Designing an antibody Fv against a Geobacter VWA-like domain

The starting design is an antibody Fv that sits mainly on surface loops of a VWA-like domain-containing protein from Geobacter sp. SVR. All structures and binding effects here are computed predictions, not experimental measurements.

Target: MREHRRFGHDTPGIRKRKRLNLLVGVDVSDSTNIVAVREAFAAELMQVARGRDAAITVLYANSRIQHIESFKGSAGVVQRYDGGGFTDLRPVFDYARTMHPLPAAVIYLTDGIGPAPEQMEFPTLWVLTVEGGKPVPWGLELRLDV

Starting design: VH: EVQLQESGPSLVKPSQTLSLTCSVTGDSIIRGIWSWIRKFPGNKLEYMGYIRGKRRIYYHPSLKSRISITRDTSKNQYYLQLNSVTTEDTATYYCARFPPDYWGQGTSVTVSS VL: DIVLTQSPATLSVTPGDSVSLSCRASQSVNAMLHWYQQKSHESPRLLIKYATTSISGIPSRFSGSGSGTDFTLSINSVETEDFGMYFCQQFSDNSSTFGGGTKLEIK

Modelled complex:
Amino acid sequence: MREHRRFGHDTPGIRKRKRLNLLVGVDVSDSTNIVAVREAFAAELMQVARGRDAAITVLYANSRIQHIESFKGSAGVVQRYDGGGFTDLRPVFDYARTMHPLPAAVIYLTDGIGPAPEQMEFPTLWVLTVEGGKPVPWGLELRLDV
Amino acid sequence: EVQLQESGPSLVKPSQTLSLTCSVTGDSIIRGIWSWIRKFPGNKLEYMGYIRGKRRIYYHPSLKSRISITRDTSKNQYYLQLNSVTTEDTATYYCARFPPDYWGQGTSVTVSS
Amino acid sequence: DIVLTQSPATLSVTPGDSVSLSCRASQSVNAMLHWYQQKSHESPRLLIKYATTSISGIPSRFSGSGSGTDFTLSINSVETEDFGMYFCQQFSDNSSTFGGGTKLEIK
């Protein structure tokens, strides 16, 4: 399936002078540690943020958050190869609940193998590796072809 | 019905390479995480490592210099190689599907002259 | 490495007793901890995943609790088939380790 959902297209009422706050999870277990995967993800993230005043917080996580980066006005995400080992998808969503302002959406690059929240109040896009699967029935998915 | 079955030698001489095969039926190894775990005499378990996808691997740090985990998707099998074995590698070896919820029966390997 | 310390090493009980088995981690593993049962000459059997999540086919008398560093497996009204070894396993960061086990035996 090659269906692309236009994430952020359905968020009416966002003021042009206010930043679009996006929270980005990057699963740094071995499954996403391929340069081509990270580059494809960065390209998709840039498409989501195009034409917007975006503030992007990136959480690099395996079983816990290992590193945090922030970007403004650009989705030029620098890929990092931190962590390894095993995945817990829940800390990224716990972090989302502490943000001020709350994120408009969560975008998560993962193969989907690990525990995830049973339910979620944030609009979520699961960006899945070619060998991955959505960890939960909720949220939208985008499968990378690399 | 997912089933895993270990196969390989039961006796290996010190300094040789231990080679084991896990044959999987009822699921494809193309997706998921496929593990090797061993139990030493005295009921001590060690998570040795896994393979996920084509070349994504994890090895326990204490084994990293000696261990290799590979797969053959056309046979739906994955493999353990453990180089330069000593008597301390004597154990029952299990293959298992992550988290692990399915385990093979285990194969007993003795390292002895 | 994260060390998992299981206590007690041996627990002697009468069928019908309720028991708690402890697993303590040397540093936080959040909820990335599993519990296994292993009887003689059998492969380990997954009882509880991710600290508290039950497994289909496992009797409801088994339950898990805890997060971070302190974890408990509870067996409500022990049955004769429950005797054997119990292990915890953690999946934190870049390692996975097992505890030393608790032997549950008949008094």

Numbering runs sequentially along each chain. Heavy-chain Tyr47, Tyr50 and Phe98 surround target Phe86, together with light-chain Phe91 and Ser96. Heavy-chain Arg52 forms a salt bridge with target Asp111, and light-chain Asp93 forms one with target Arg64. Each variant is built from and compared with the baseline, the best design so far.

1. What does light-chain Ala31→Ser do in CDR-L1? Prediction: It is expected to help, and becomes the baseline. Alanine only grazes target Arg90, whereas serine's hydroxyl hydrogen-bonds to it, a likely source of the gain.

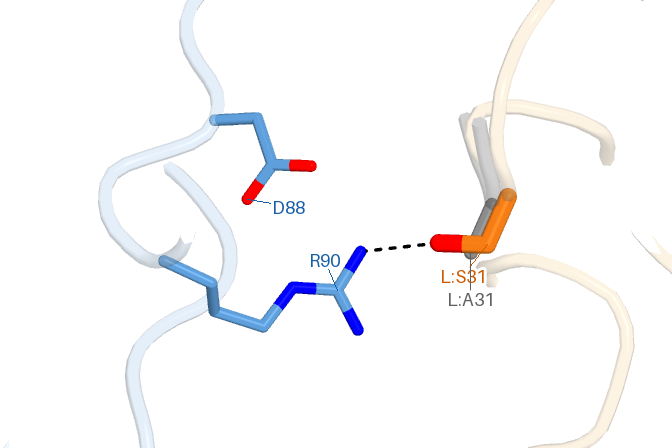
Light-chain Ala31→Ser, with the old side chain gray, the new one orange, and target Asp88 and Arg90 blue. Dashes in these pictures mark polar contacts in a single prediction; the text follows the consensus of the predictions, so the two can differ.

2. How does heavy-chain Arg56→Asp in CDR-H2 fare with light-chain Ser96→Leu in CDR-L3? Prediction: The pair is expected to hurt greatly. In the baseline, Arg56 forms salt bridges with target Asp30 and Asp111, and Ser96 rests against target Phe86. The variant cannot be placed reliably, so charge repulsion and crowding are only possible explanations.

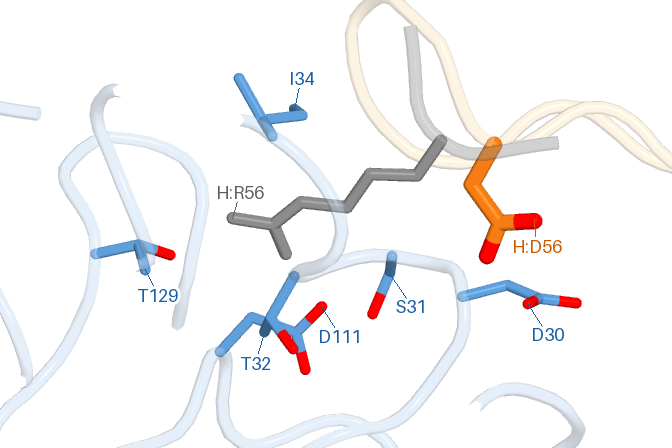
Heavy-chain Arg56→Asp near target Asp30 and Asp111.

3. What about heavy-chain Arg31→Ile in CDR-H1 with Tyr58→Arg in CDR-H2? Prediction: Together they are expected to hurt. Isoleucine still touches target Glu131 but cannot reproduce arginine's hydrogen bonds to the Glu131 and Gly132 backbone, which may explain the setback. Arg58 also gives up tyrosine's packing against target Gly85 and Phe86.

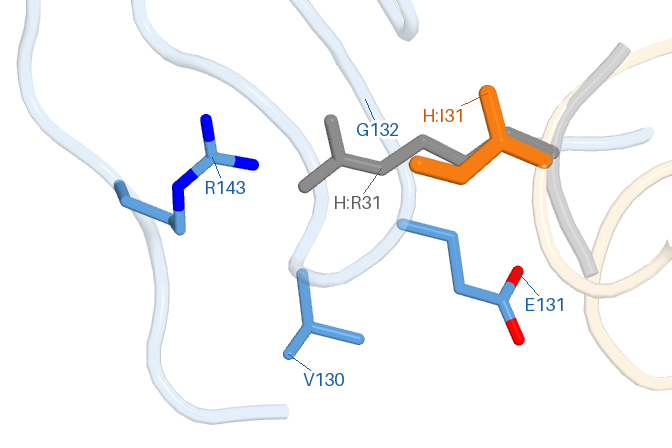
Heavy-chain Arg31→Ile beside target Glu131 and Gly132.

4. What follows from heavy-chain Ile33→Val in CDR-H1 and Ile57→Phe in CDR-H2? Prediction: Little change is expected, and the baseline stays. Valine still meets target Ile113, and position 57 bonds to target Ser31 through its backbone, which either side chain permits.

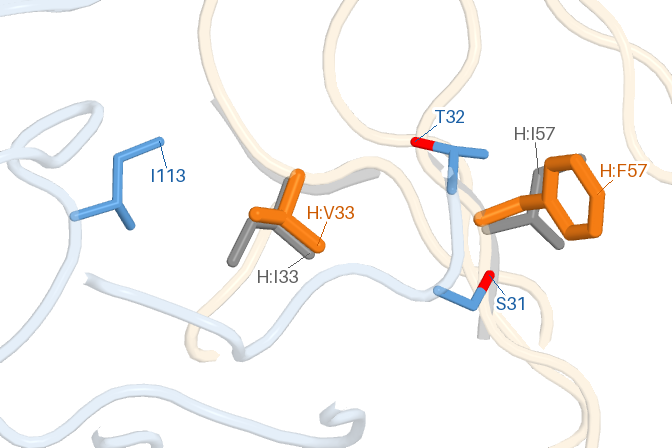
Heavy-chain Ile57→Phe and Ile33→Val with target Ser31, Thr32 and Ile113.

5. What if heavy-chain Tyr58→Val accompanies light-chain Ser96→Leu? Prediction: This is expected to hurt severely. Both original residues touch target Phe86, and the variant has no dependable pose. Leu96 is shared with variant 2, suggesting that it is too bulky here.

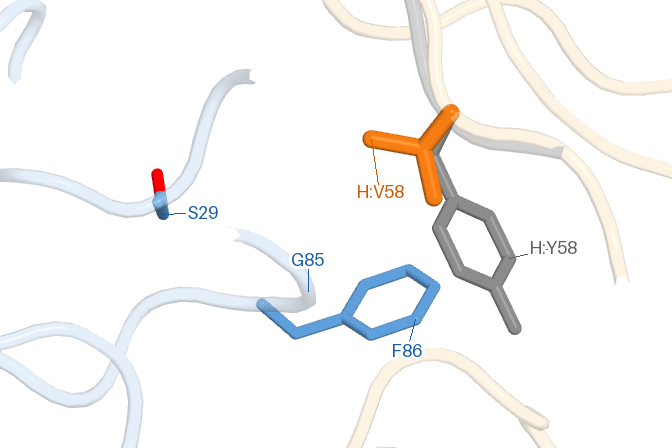
Heavy-chain Tyr58→Val, overlaid on the baseline's pose, near target Gly85 and Phe86.

6. How do heavy-chain Tyr50→Asn in CDR-H2 and light-chain Ser95→Arg in CDR-L3 fare? Prediction: They are expected to hurt. Tyr50 lies against target Phe86 and hydrogen-bonds to the backbone of target Ser29 and Gly85, while the shorter asparagine scarcely reaches Phe86. Position 95 has little contact either way, so losing tyrosine is the likelier cause.

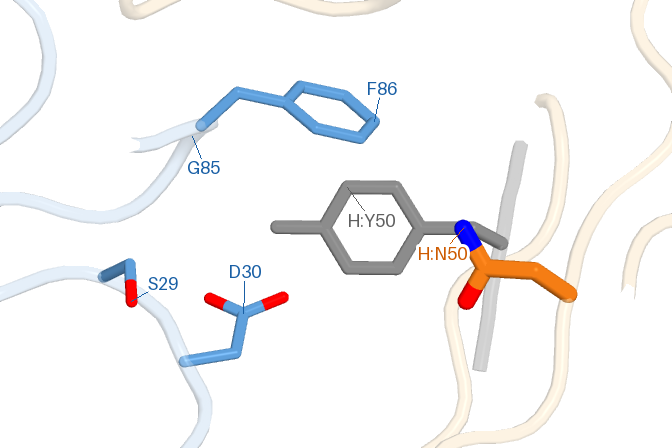
Heavy-chain Tyr50→Asn with target Ser29, Gly85 and Phe86.

7. What does heavy-chain Tyr58→Asp do alone? Prediction: It is expected to make little difference, and is not kept. The ring's packing against target Gly85 and Phe86 disappears, while heavy-chain Ile33 picks up contact with Phe86. Tyr58 appears dispensable, pointing suspicion at the other mutations in variants 3 and 5.

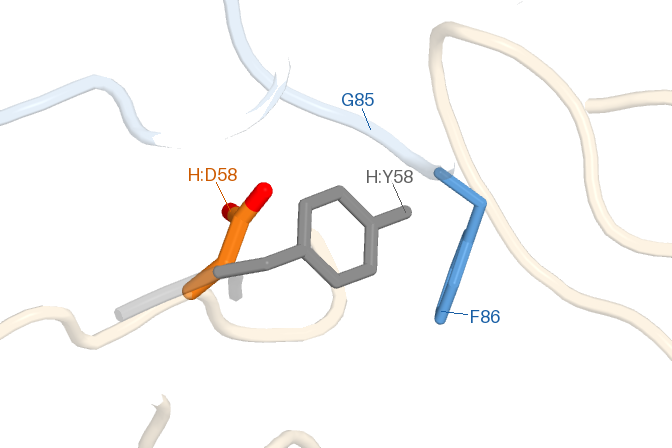
Heavy-chain Tyr58→Asp beside target Gly85 and Phe86.

8. What comes of heavy-chain Ile30→Leu in CDR-H1 with Arg56→Leu? Prediction: Binding is expected to stay about level, so the baseline stands. Leu30 loosens contact with target Glu131. Leu56 lies against target Asp30 and Ser31 without arginine's salt bridges, suggesting that those bridges bring little net benefit.

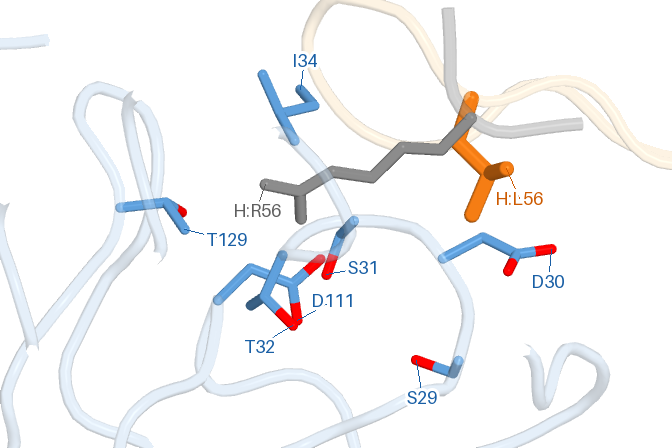
Heavy-chain Arg56→Leu near target Asp30, Ser31 and Asp111.

9. What about heavy-chain Gly32→Ala in CDR-H1 with light-chain Asp93→Trp in CDR-L3? Prediction: The combination is expected to hurt greatly. Gly32 only brushes target Ile113, but Asp93 pairs with target Arg64 and hydrogen-bonds to Gln66. A large, uncharged tryptophan could disrupt that network, though no trustworthy pose emerges and Ala32 may contribute.

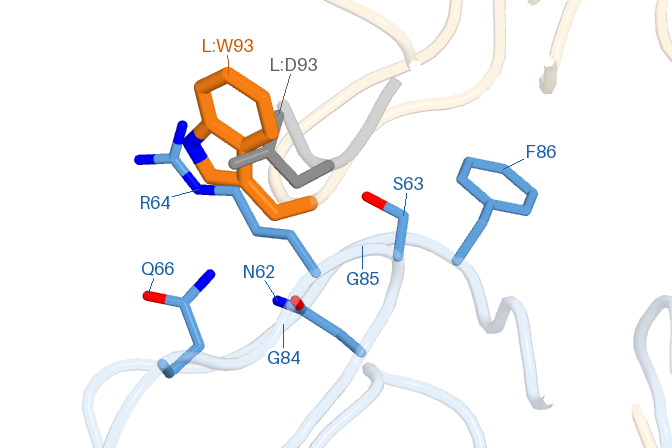
Light-chain Asp93→Trp among target Asn62, Ser63, Arg64 and Gln66.

10. What does light-chain Asn30→His do in CDR-L1? Prediction: Histidine is expected to hurt. Asparagine skims target Ser63 and Arg64, and histidine skims only Arg64. Such faint contacts do not explain the result.

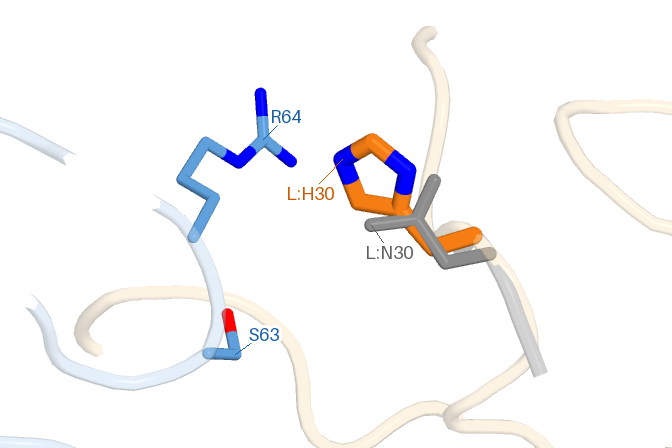
Light-chain Asn30→His near target Ser63 and Arg64.

11. How does heavy-chain Arg56→Ser fare with light-chain Ser92→Ile in CDR-L3? Prediction: The pair is expected to help, and both enter the baseline. Ser56 trades arginine's salt bridges for a hydrogen bond to the backbone of target Ser29. Position 92 exchanges a backbone bond with target Phe86 for packing against Ser63 and Arg64. Either the compact polar group or the added nonpolar surface could be responsible.

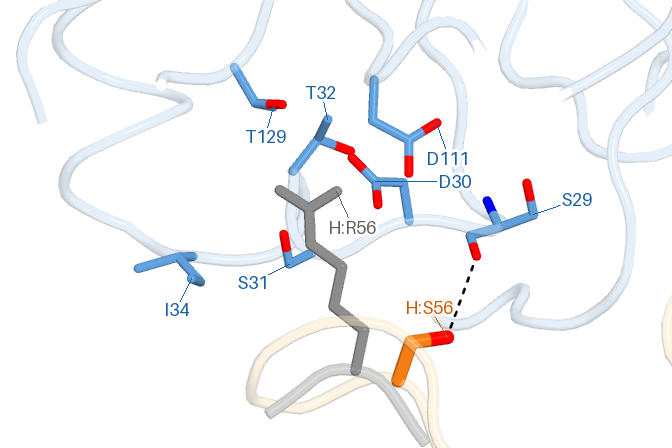
Heavy-chain Arg56→Ser with target Ser29, Asp30 and Asp111.

12. What if heavy-chain Ile57→Thr accompanies light-chain Ser96→Ala? Prediction: This is expected to help, and both are carried forward. Position 57 has no lasting target contact before or after. Alanine, like serine, touches target Phe86, and heavy-chain Tyr58 regains contact with that ring. A small nonpolar side chain may suit the ring better, but neither mutation is tested alone.

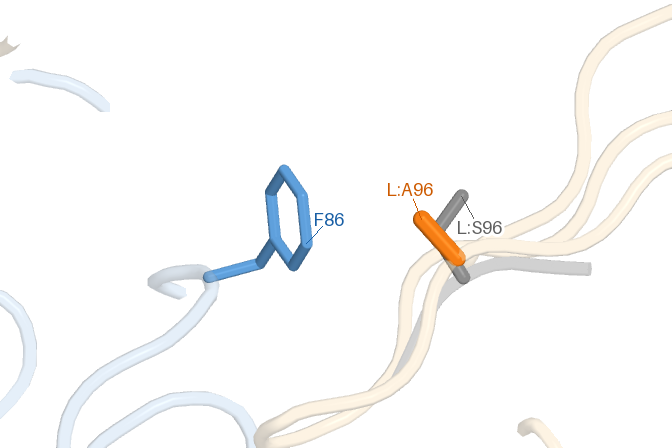
Light-chain Ser96→Ala beside target Phe86.

13. What follows from heavy-chain Lys54→Arg in CDR-H2 and light-chain Asn94→Ser in CDR-L3? Prediction: They are expected to hurt. Where lysine hardly reaches the target, Arg54 hydrogen-bonds to its Glu131 and Val146. However, Ser94 loses asparagine's packing against target Gly84 and its bond to the Gly85 backbone, which may outweigh those additions.

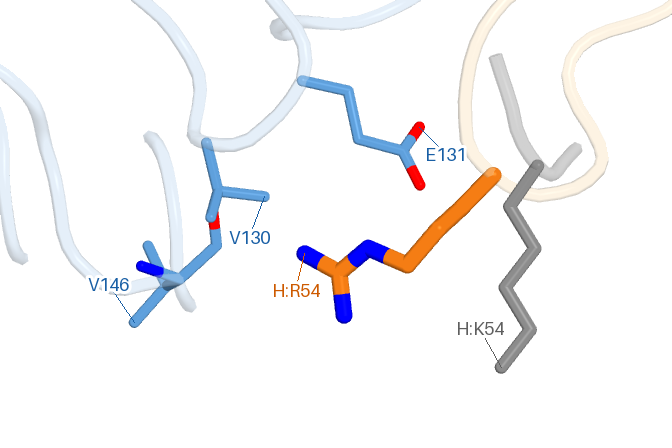
Heavy-chain Lys54→Arg near target Glu131 and Val146.

14. What about heavy-chain Lys54→Asn with Tyr58→Gly? Prediction: A roughly neutral effect is expected, and neither is kept. Asn54 gains hydrogen bonds to the backbone of target Asp30 and Ser31, while glycine gives up contact with target Phe86. These changes may cancel, or both may matter little.

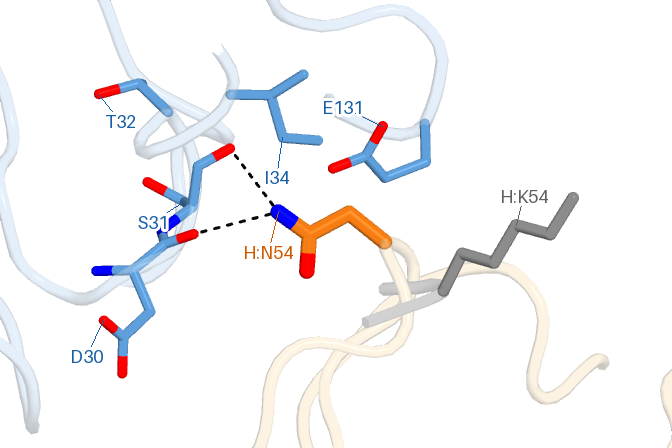
Heavy-chain Lys54→Asn with target Asp30, Ser31 and Glu131.

15. How do heavy-chain Lys54→Tyr and Arg55→Gln fare in CDR-H2? Prediction: They are expected neither to help nor to hurt, leaving the baseline in place. Tyrosine packs broadly, including against target Ile34, Val37 and Val146, while position 55 makes no steady contact. Heavy-chain Arg52 loses bonds to target Asp27, Thr87 and Ile113, possibly offsetting the new packing.

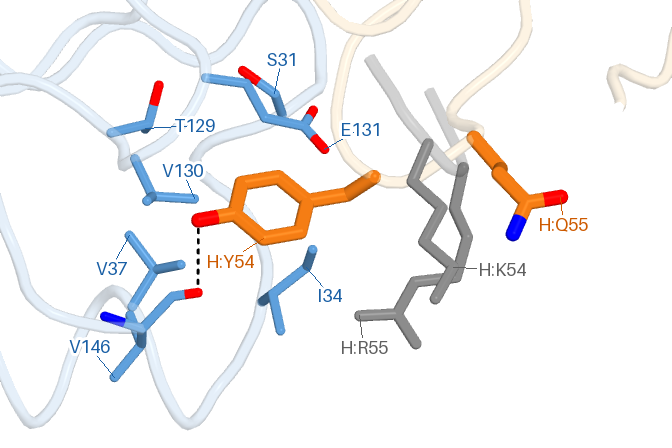
Heavy-chain Lys54→Tyr and Arg55→Gln with target Ile34, Val37 and Val146.

16. What comes of heavy-chain Ser56→Arg with light-chain Ala96→Thr? Prediction: This variant is expected to hurt. Arg56 keeps serine's contacts and adds others with target Ile34 and the Asp30 backbone. Heavy-chain Arg52 loses bonds, but the same ones go in the neutral variant 15. Thr96 still touches target Phe86, and its branched side chain may crowd the ring, though either mutation could be responsible.

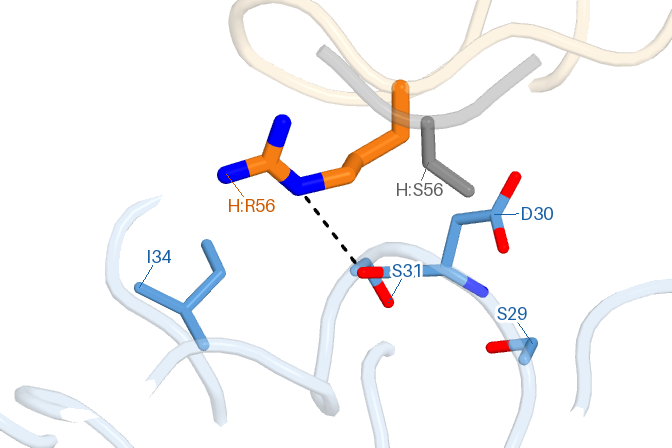
Heavy-chain Ser56→Arg near target Asp30, Ser31 and Ile34.

17. What if heavy-chain Ile30→Thr accompanies light-chain Asp93→Asn? Prediction: The pair is expected to hurt. The smaller threonine loses most contact with target Glu131. Asn93 preserves aspartate's hydrogen bonds but, being neutral, replaces the salt bridge to target Arg64 with a bond to its backbone. Lost charge, lost packing or both may account for the result.

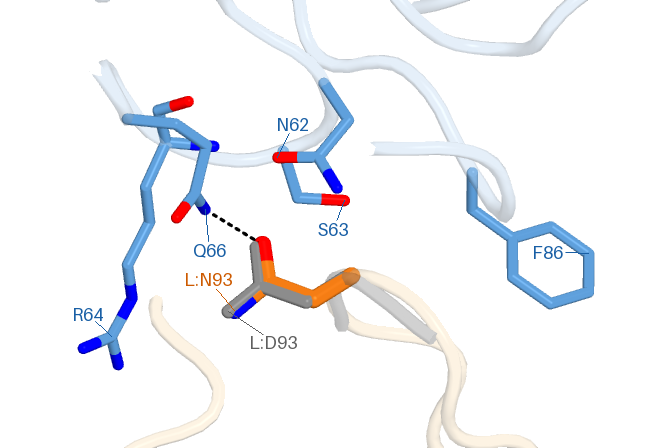
Light-chain Asp93→Asn with target Ser63, Arg64 and Gln66.

Variant 12 is the best overall, carrying heavy-chain Arg56→Ser and Ile57→Thr with light-chain Ala31→Ser, Ser92→Ile and Ser96→Ala. It is predicted to bind far better than the starting design, with moderate confidence in the modelled interface.

Final design: VH: EVQLQESGPSLVKPSQTLSLTCSVTGDSIIRGIWSWIRKFPGNKLEYMGYIRGKRSTYYHPSLKSRISITRDTSKNQYYLQLNSVTTEDTATYYCARFPPDYWGQGTSVTVSS VL: DIVLTQSPATLSVTPGDSVSLSCRASQSVNSMLHWYQQKSHESPRLLIKYATTSISGIPSRFSGSGSGTDFTLSINSVETEDFGMYFCQQFIDNSATFGGGTKLEIK

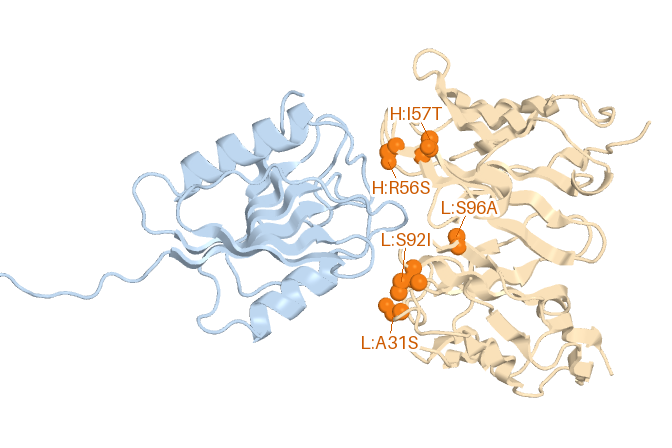
The final complex, with the target pale blue, the binder pale orange and side chains that differ from the start as orange spheres.

What does this target want from a binder? The predictions favor aromatic side chains around target Phe86: heavy-chain Tyr47, Tyr50 and Phe98 and light-chain Phe91, with a small residue such as alanine at light-chain 96. Around that core, the favored design matches charges, pairing light-chain Asp93 with target Arg64 and heavy-chain Arg52 with target Asp27 and Asp111. Heavy-chain Arg31 and light-chain Asn94 supply hydrogen bonds to the target's backbone.

Serine at light-chain 31, facing target Arg90, is the only predicted gain traced to a single mutation. Heavy-chain Ser56 and light-chain Ile92 are favored as a pair. Heavy-chain 54 and 58 appear tolerant, and extra contacts at 54 bring no evident benefit.

The predictions disfavor histidine at light-chain 30. On the weaker evidence of paired mutations, they also argue against enlarging light-chain 96, removing the charge at light-chain 93, or giving up the hydrogen bonds of heavy-chain Arg31, heavy-chain Tyr50 and light-chain Asn94.